Varying a nanobody against a YCII-related domain-containing protein

The target is a YCII-related domain-containing protein, or possibly one domain of it: MFVITLRFADKTKAPQFMDGHNAWIKRGFDDGVFLLVGSLQPNAGGAILAHNASPEEIEVRVQEDPFVAEGVVDAEILVSSPGRTDERFDFLKA

The starting nanobody, numbered sequentially along its chain, is: QLQLVETGGGLVKPGGSLRLSCVVSGFNLRGFEMAWVRQAPGKELEWVSSIYASDGTIYYEDSVKGRFTISTDNAKNTLYLQMSSLKPEDTAVYYCARKSLIPRPDPLENWHWGQGTQVTVSS

The two are predicted to dock like this:
Amino acid sequence: MFVITLRFADKTKAPQFMDGHNAWIKRGFDDGVFLLVGSLQPNAGGAILAHNASPEEIEVRVQEDPFVAEGVVDAEILVSSPGRTDERFDFLKA
Amino acid sequence: QLQLVETGGGLVKPGGSLRLSCVVSGFNLRGFEMAWVRQAPGKELEWVSSIYASDGTIYYEDSVKGRFTISTDNAKNTLYLQMSSLKPEDTAVYYCARKSLIPRPDPLENWHWGQGTQVTVSS
Repeated sequence: MFVITLRFADKTKAPQFMDGHNAWIKRGFDDGVFLLVGSLQPNAGGAILAHNASPEEIEVRVQEDPFVAEGVVDAEILVSSPGRTDERFDFLKA
Repeated sequence: QLQLVETGGGLVKPGGSLRLSCVVSGFNLRGFEMAWVRQAPGKELEWVSSIYASDGTIYYEDSVKGRFTISTDNAKNTLYLQMSSLKPEDTAVYYCARKSLIPRPDPLENWHWGQGTQVTVSS
């Protein structure tokens, strides 16, 4: 499981790359990799929960985000082994 | 695939100049922290210079400040190190590196590395 943070580095570029960023998000869900995408409060960027990928695969995927590639955000990927889950998330322990 | 390829090394006399190039592929250079790192024979790695290509913030090690210039050409996806006033102490393998998005305890694992180019400064 991965916890991904996308902290704004140059927020002024965000409008230019927003459509590509949203398409990238959709592909992450369509490929079964993204579980949750949300905002870092207050207006500090985005956060993603991901699974079903290797660390190498997730790094390649995150690099493809136009916000990462164009320096809109600084990305960090935390690798986590699921230990305890709510029943609704038992599939993360598979 | 992420690749970093250094060129431009060679033999040069003291006081001479060289320009190192690092062509990257598999990512856009402008979105990442990039660095030049060198290793002299029998020595530890030494961080020479770094740049955040998005805003151009630059760091230099004290021993090279004023002699070396780091730069980028984002259109060519290429990182440069212009070296001048070279000294025998600058003799090393010079590596191009990009910061990894996955933090790890070992500092060397926090970077993706090129294969290096040899710089030799000798009379």

All structures and effects on binding here are computed, and none has been tested in the lab.

What happens with H112K, in the nanobody's CDR3 loop? Predicted binding is weaker, so the starting design remains the current lead. H112 forms a hydrogen bond with the target's E59, on a helix. Lysine might seem a natural partner for that acid, but the variant cannot be placed reliably on the target, leaving no contacts to explain the loss.

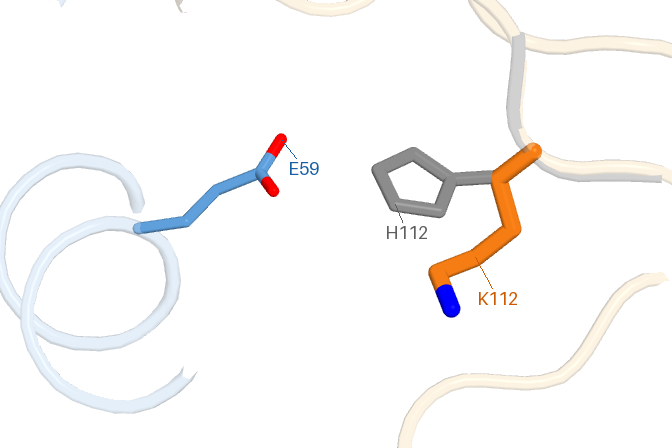
H112K is overlaid on the earlier pose beside target E59, with the old side chain gray, the new one orange and target residues blue. The close-ups each come from a single predicted structure, whose polar contacts are dashed; the text counts only contacts that most of the models share.

How does Y52K fare in CDR2? It brings a predicted gain and is carried forward. The tyrosine has no consistent partner, whereas the lysine makes a salt bridge with D74 on a target strand. A flexible, positive side chain seems to suit this acidic spot.

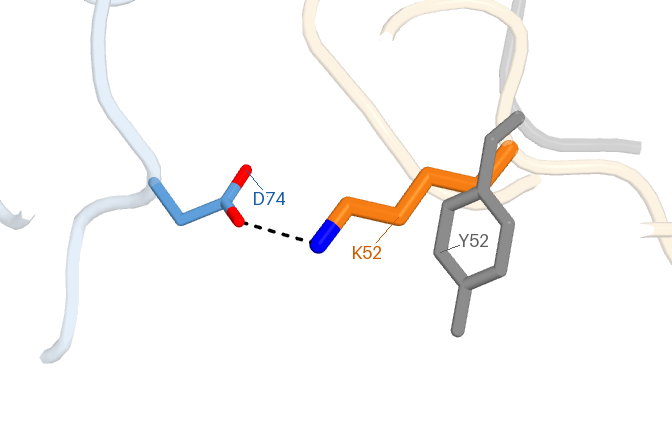
Y52K is shown with target D74.

What does P103Y do in CDR3? Predicted binding is stronger, and the replacement joins the current lead. Both residues rest against the target's E76 and L78, but Y103 adds a backbone hydrogen bond to target I77. Proline lacks a backbone NH, so replacing it plausibly improves pairing with this strand. The nanobody's I102 and H112 also settle against target E59.

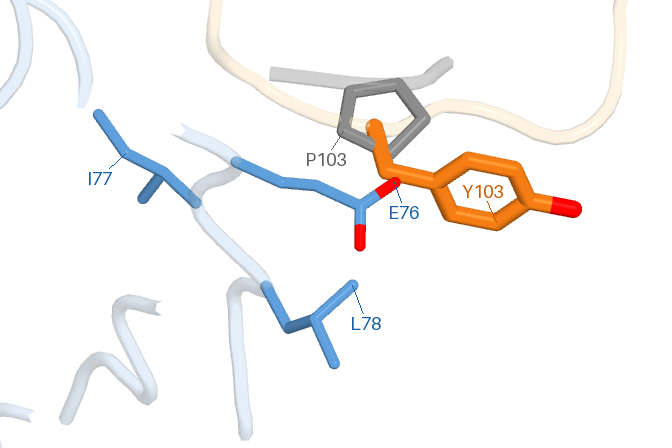
P103Y appears alongside target E76, I77 and L78.

What about N28Y/R30Y in CDR1? The pair is expected to help, and both are kept. N28 only grazes the target's A69 and E70, while Y28 lies against them. Y30 gives up arginine's salt bridge to E70 but stays in contact and hydrogen-bonds to target K13. Broad rings may cover this helical surface better, though neither replacement can be credited separately.

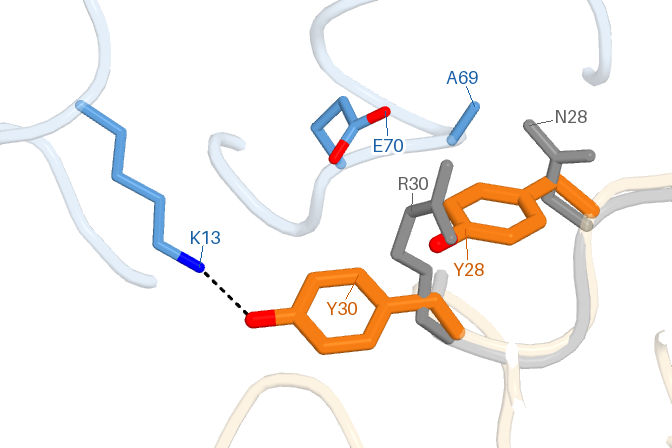
N28Y/R30Y is drawn with target K13, A69 and E70.

How does the neighboring F27M compare? It gives a predicted loss and is set aside. Methionine sits more closely against target Q63 than phenylalanine does, but the nanobody's Y28 loses contact with target E70, and Y30 loses its hydrogen bond to target K13. F27 may matter mainly for holding CDR1 in shape.

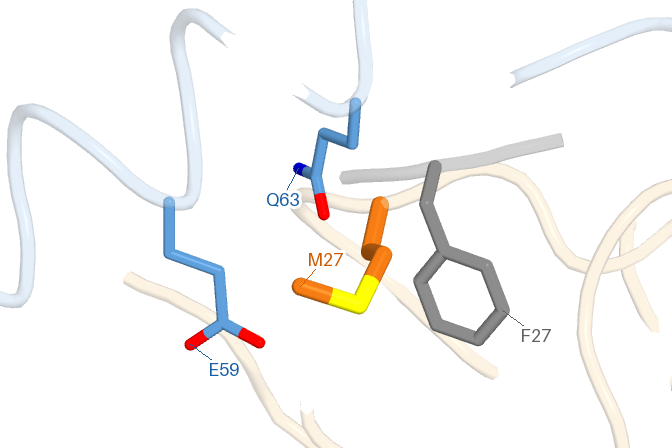
F27M is shown near target E59 and Q63.

What follows from S100N in CDR3? Predicted binding is far weaker, so serine stays. Its hydrogen bond to target E59 gives way to a glancing contact, and the nanobody's H112 loses its bond to the same glutamate. Y103 also slips off target E76. The larger amide probably cannot reproduce the geometry of the small hydroxyl.

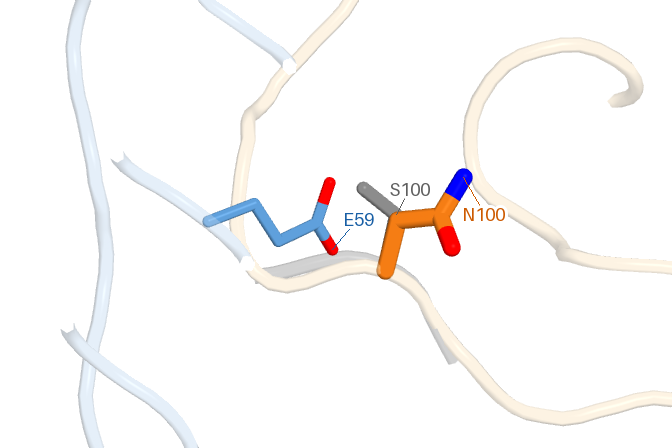
S100N appears beside target E59.

Where does F27Q/H112R lead? This step is expected to hurt badly and is dropped. R112 forms a salt bridge with target E59, in place of histidine's hydrogen bond and close fit, and Q27 reaches target V60. Meanwhile, the backbone of nanobody G26 loses its hydrogen bond to target Q63, and Y28 leaves target A69 and E70. A disturbed CDR1 could be responsible, but either replacement may contribute.

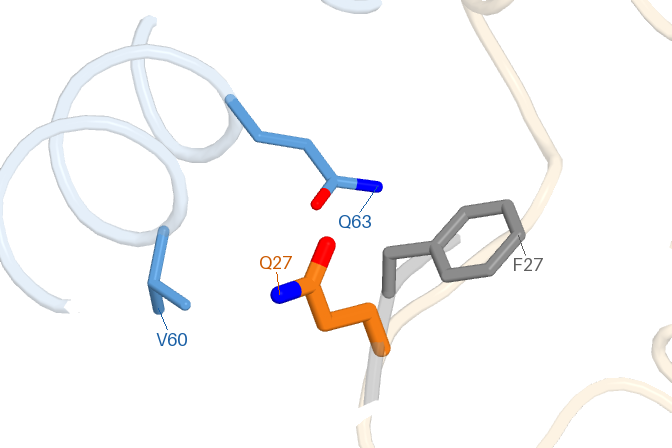
F27Q is shown with target V60 and Q63, with the old binder overlaid on the new pose.

What is the effect of F27H/K52H? The predicted loss is large, and the current lead stands. H27 meets target V60 and hydrogen-bonds to target Q63, yet the nanobody's G26 and Y28 lose the same contacts as in the previous step. H52, probably mostly uncharged, also lacks lysine's salt bridge to target D74. This step alone cannot divide the blame.

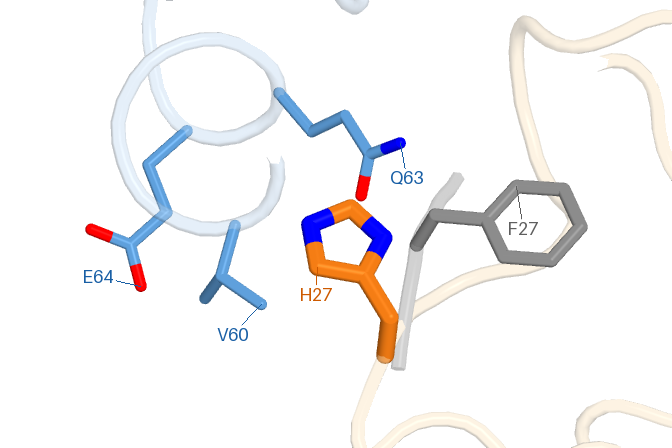
F27H is drawn with target V60, Q63 and E64.

How does F32W/R98S turn out? Predicted binding is much weaker, and neither replacement is kept. In CDR1, W32 covers target Q63 and V68 as phenylalanine does. In CDR3, however, S98 has no lasting contact, whereas R98 makes a salt bridge to target E59 and a hydrogen bond to Q63. Losing that long, charged link is the likelier cause, though tryptophan's bulk may also matter.

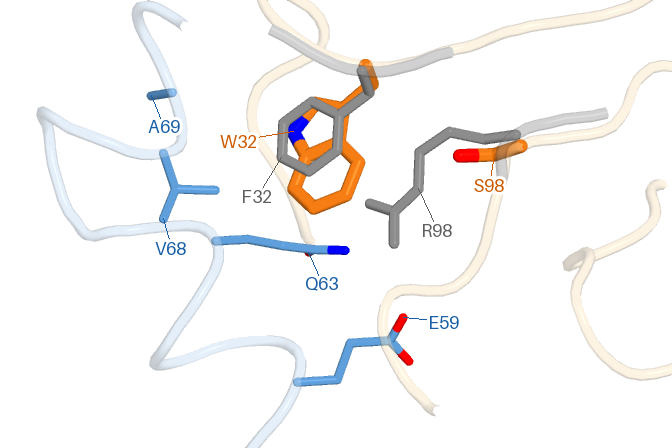
F32W/R98S appears with target E59, Q63, V68 and A69.

What does F27H do by itself? It is expected to hurt, so phenylalanine remains. Histidine again engages target V60 and Q63, while the nanobody's G26 and Y28 lose their hold on the helical surface. As with methionine and glutamine, more direct contact accompanies poorer contact nearby, consistent with F27 shaping the loop. The milder loss than with F27H/K52H also suggests that K52 contributes.

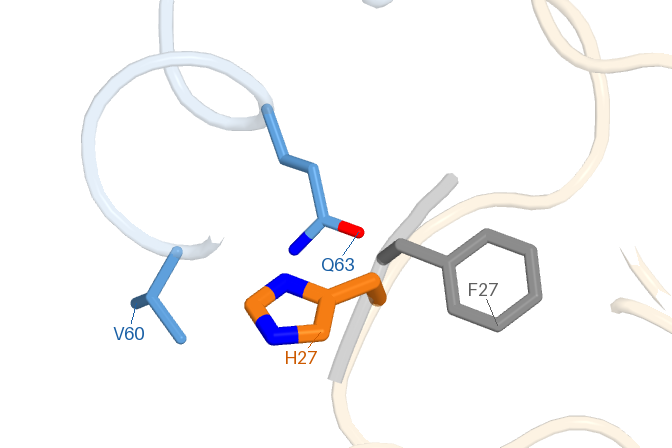
F27H is shown beside target V60 and Q63.

Does G26Q in CDR1 change anything? Predicted binding is about the same, and the current lead keeps glycine. The hydrogen bond to target Q63 comes from the backbone, so glutamine makes it too. Other contacts around Q63 shuffle, with no apparent net benefit.

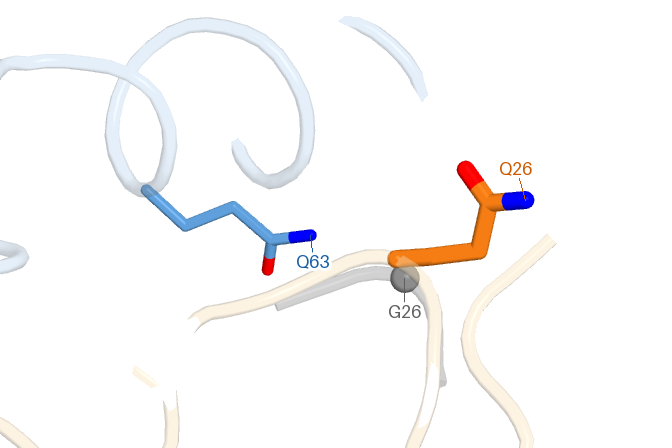
G26Q is drawn next to target Q63.

What comes of Y28K? Predicted binding holds roughly level, and tyrosine is retained. Lysine still lies against target A69 and exchanges the ring's contact with target E70 for a salt bridge. Charge pairing and aromatic coverage appear to be comparable options here.

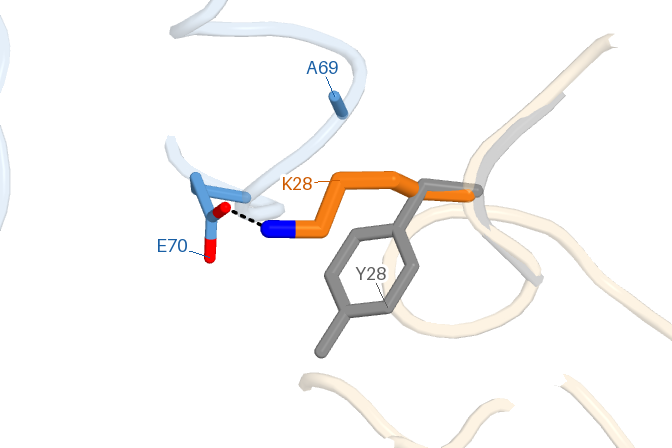
Y28K appears with target A69 and E70.

How does the nanobody respond to S100A? The result is a predicted loss, leaving the current lead unchanged. Alanine has no hydroxyl to bond with target E59 and only brushes it, while Y103 again loses contact with target E76. Together with S100N, this suggests that the position needs both small size and a well-placed hydrogen bond donor.

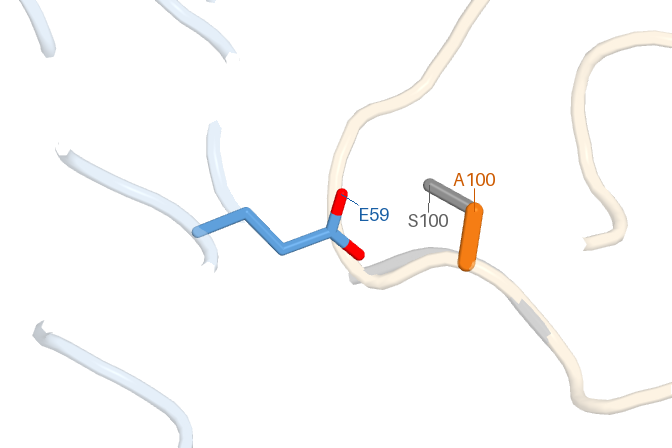
S100A is shown next to target E59.

What about S54D/R98K? Predicted binding is weaker, and the pair is not adopted. K98 preserves arginine's salt bridge to target E59 and hydrogen bond to target Q63, but fits less snugly against Q63, which also loses its bond to nanobody G26. In CDR2, where serine only skims the target, D54 touches target G71 and brings negative charge near target D74. Repulsion, the looser fit or both could explain the result.

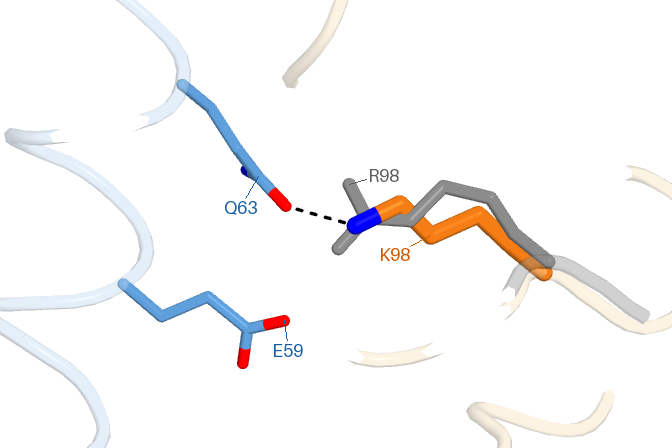
R98K is drawn with target E59 and Q63.

Does E33Y in CDR1 make a difference? Predicted binding is essentially unchanged, so the replacement is not carried forward. Neither glutamate nor tyrosine makes a persistent contact with the target, which probably explains why such different side chains are tolerated.

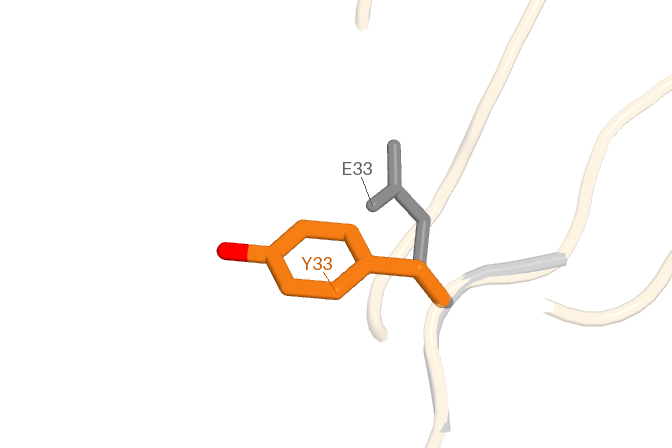
E33Y is shown with no target residue close enough to draw.

What happens with L101N/I102Y in CDR3? A large predicted loss follows, and both are rejected. In the current lead, L101 nestles among target E59, V62, A75 and I77, with backbone hydrogen bonds to E59 and I77, while I102 touches target P55, E59 and I77. The variant yields no trustworthy arrangement of the complex, so its contacts are unknown. A polar amide and a bulky ring may fit this largely hydrophobic patch poorly, but their effects cannot be separated.

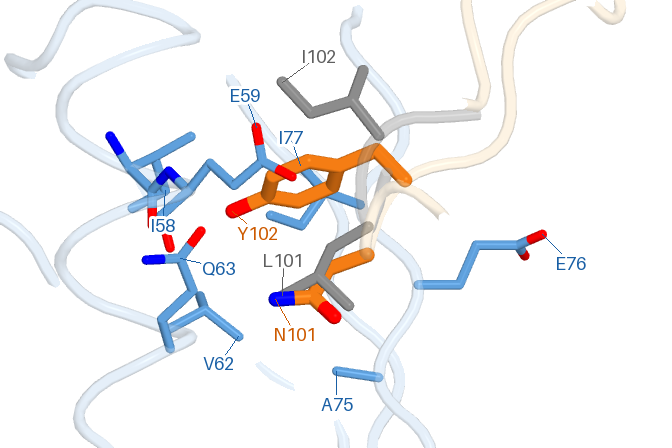
L101N/I102Y is overlaid on the earlier pose among target I58, E59, V62, Q63, A75, E76 and I77.

The best design of the series carries N28Y/R30Y/Y52K/P103Y and has far stronger predicted binding than the start, with a confidently modeled interface: QLQLVETGGGLVKPGGSLRLSCVVSGFYLYGFEMAWVRQAPGKELEWVSSIKASDGTIYYEDSVKGRFTISTDNAKNTLYLQMSSLKPEDTAVYYCARKSLIYRPDPLENWHWGQGTQVTVSS

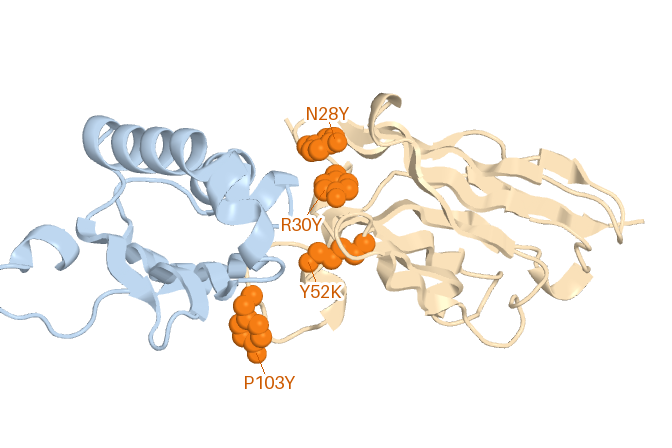
The whole final complex shows the target in pale blue and the nanobody in pale orange, with side chains that differ from the start as orange spheres.

For this target, the predictions favor a CDR3 that engages both helix and strand. The nanobody's L101 and I102 supply aliphatic side chains around target I77, and Y103 adds backbone pairing that proline does not. Target E59 is best surrounded by a long, positive R98, a small hydroxyl at S100 and histidine at 112. In CDR2, the predictions favor a positive K52 facing target D74.

In CDR1, they favor aromatic side chains over the target's helical surface: F32 on Q63 and V68, Y30 by K13 and E70, and Y28 on A69 and E70, where lysine does about as well. Nanobody positions 26 and 33 tolerate the replacements tried. The predictions argue against trading F27 for extra direct contact or disturbing the partners of target E59. Less certainly, since the evidence comes from paired replacements, they also discourage an acid near target D74 and polar or bulky substitutes for the nanobody's L101 and I102.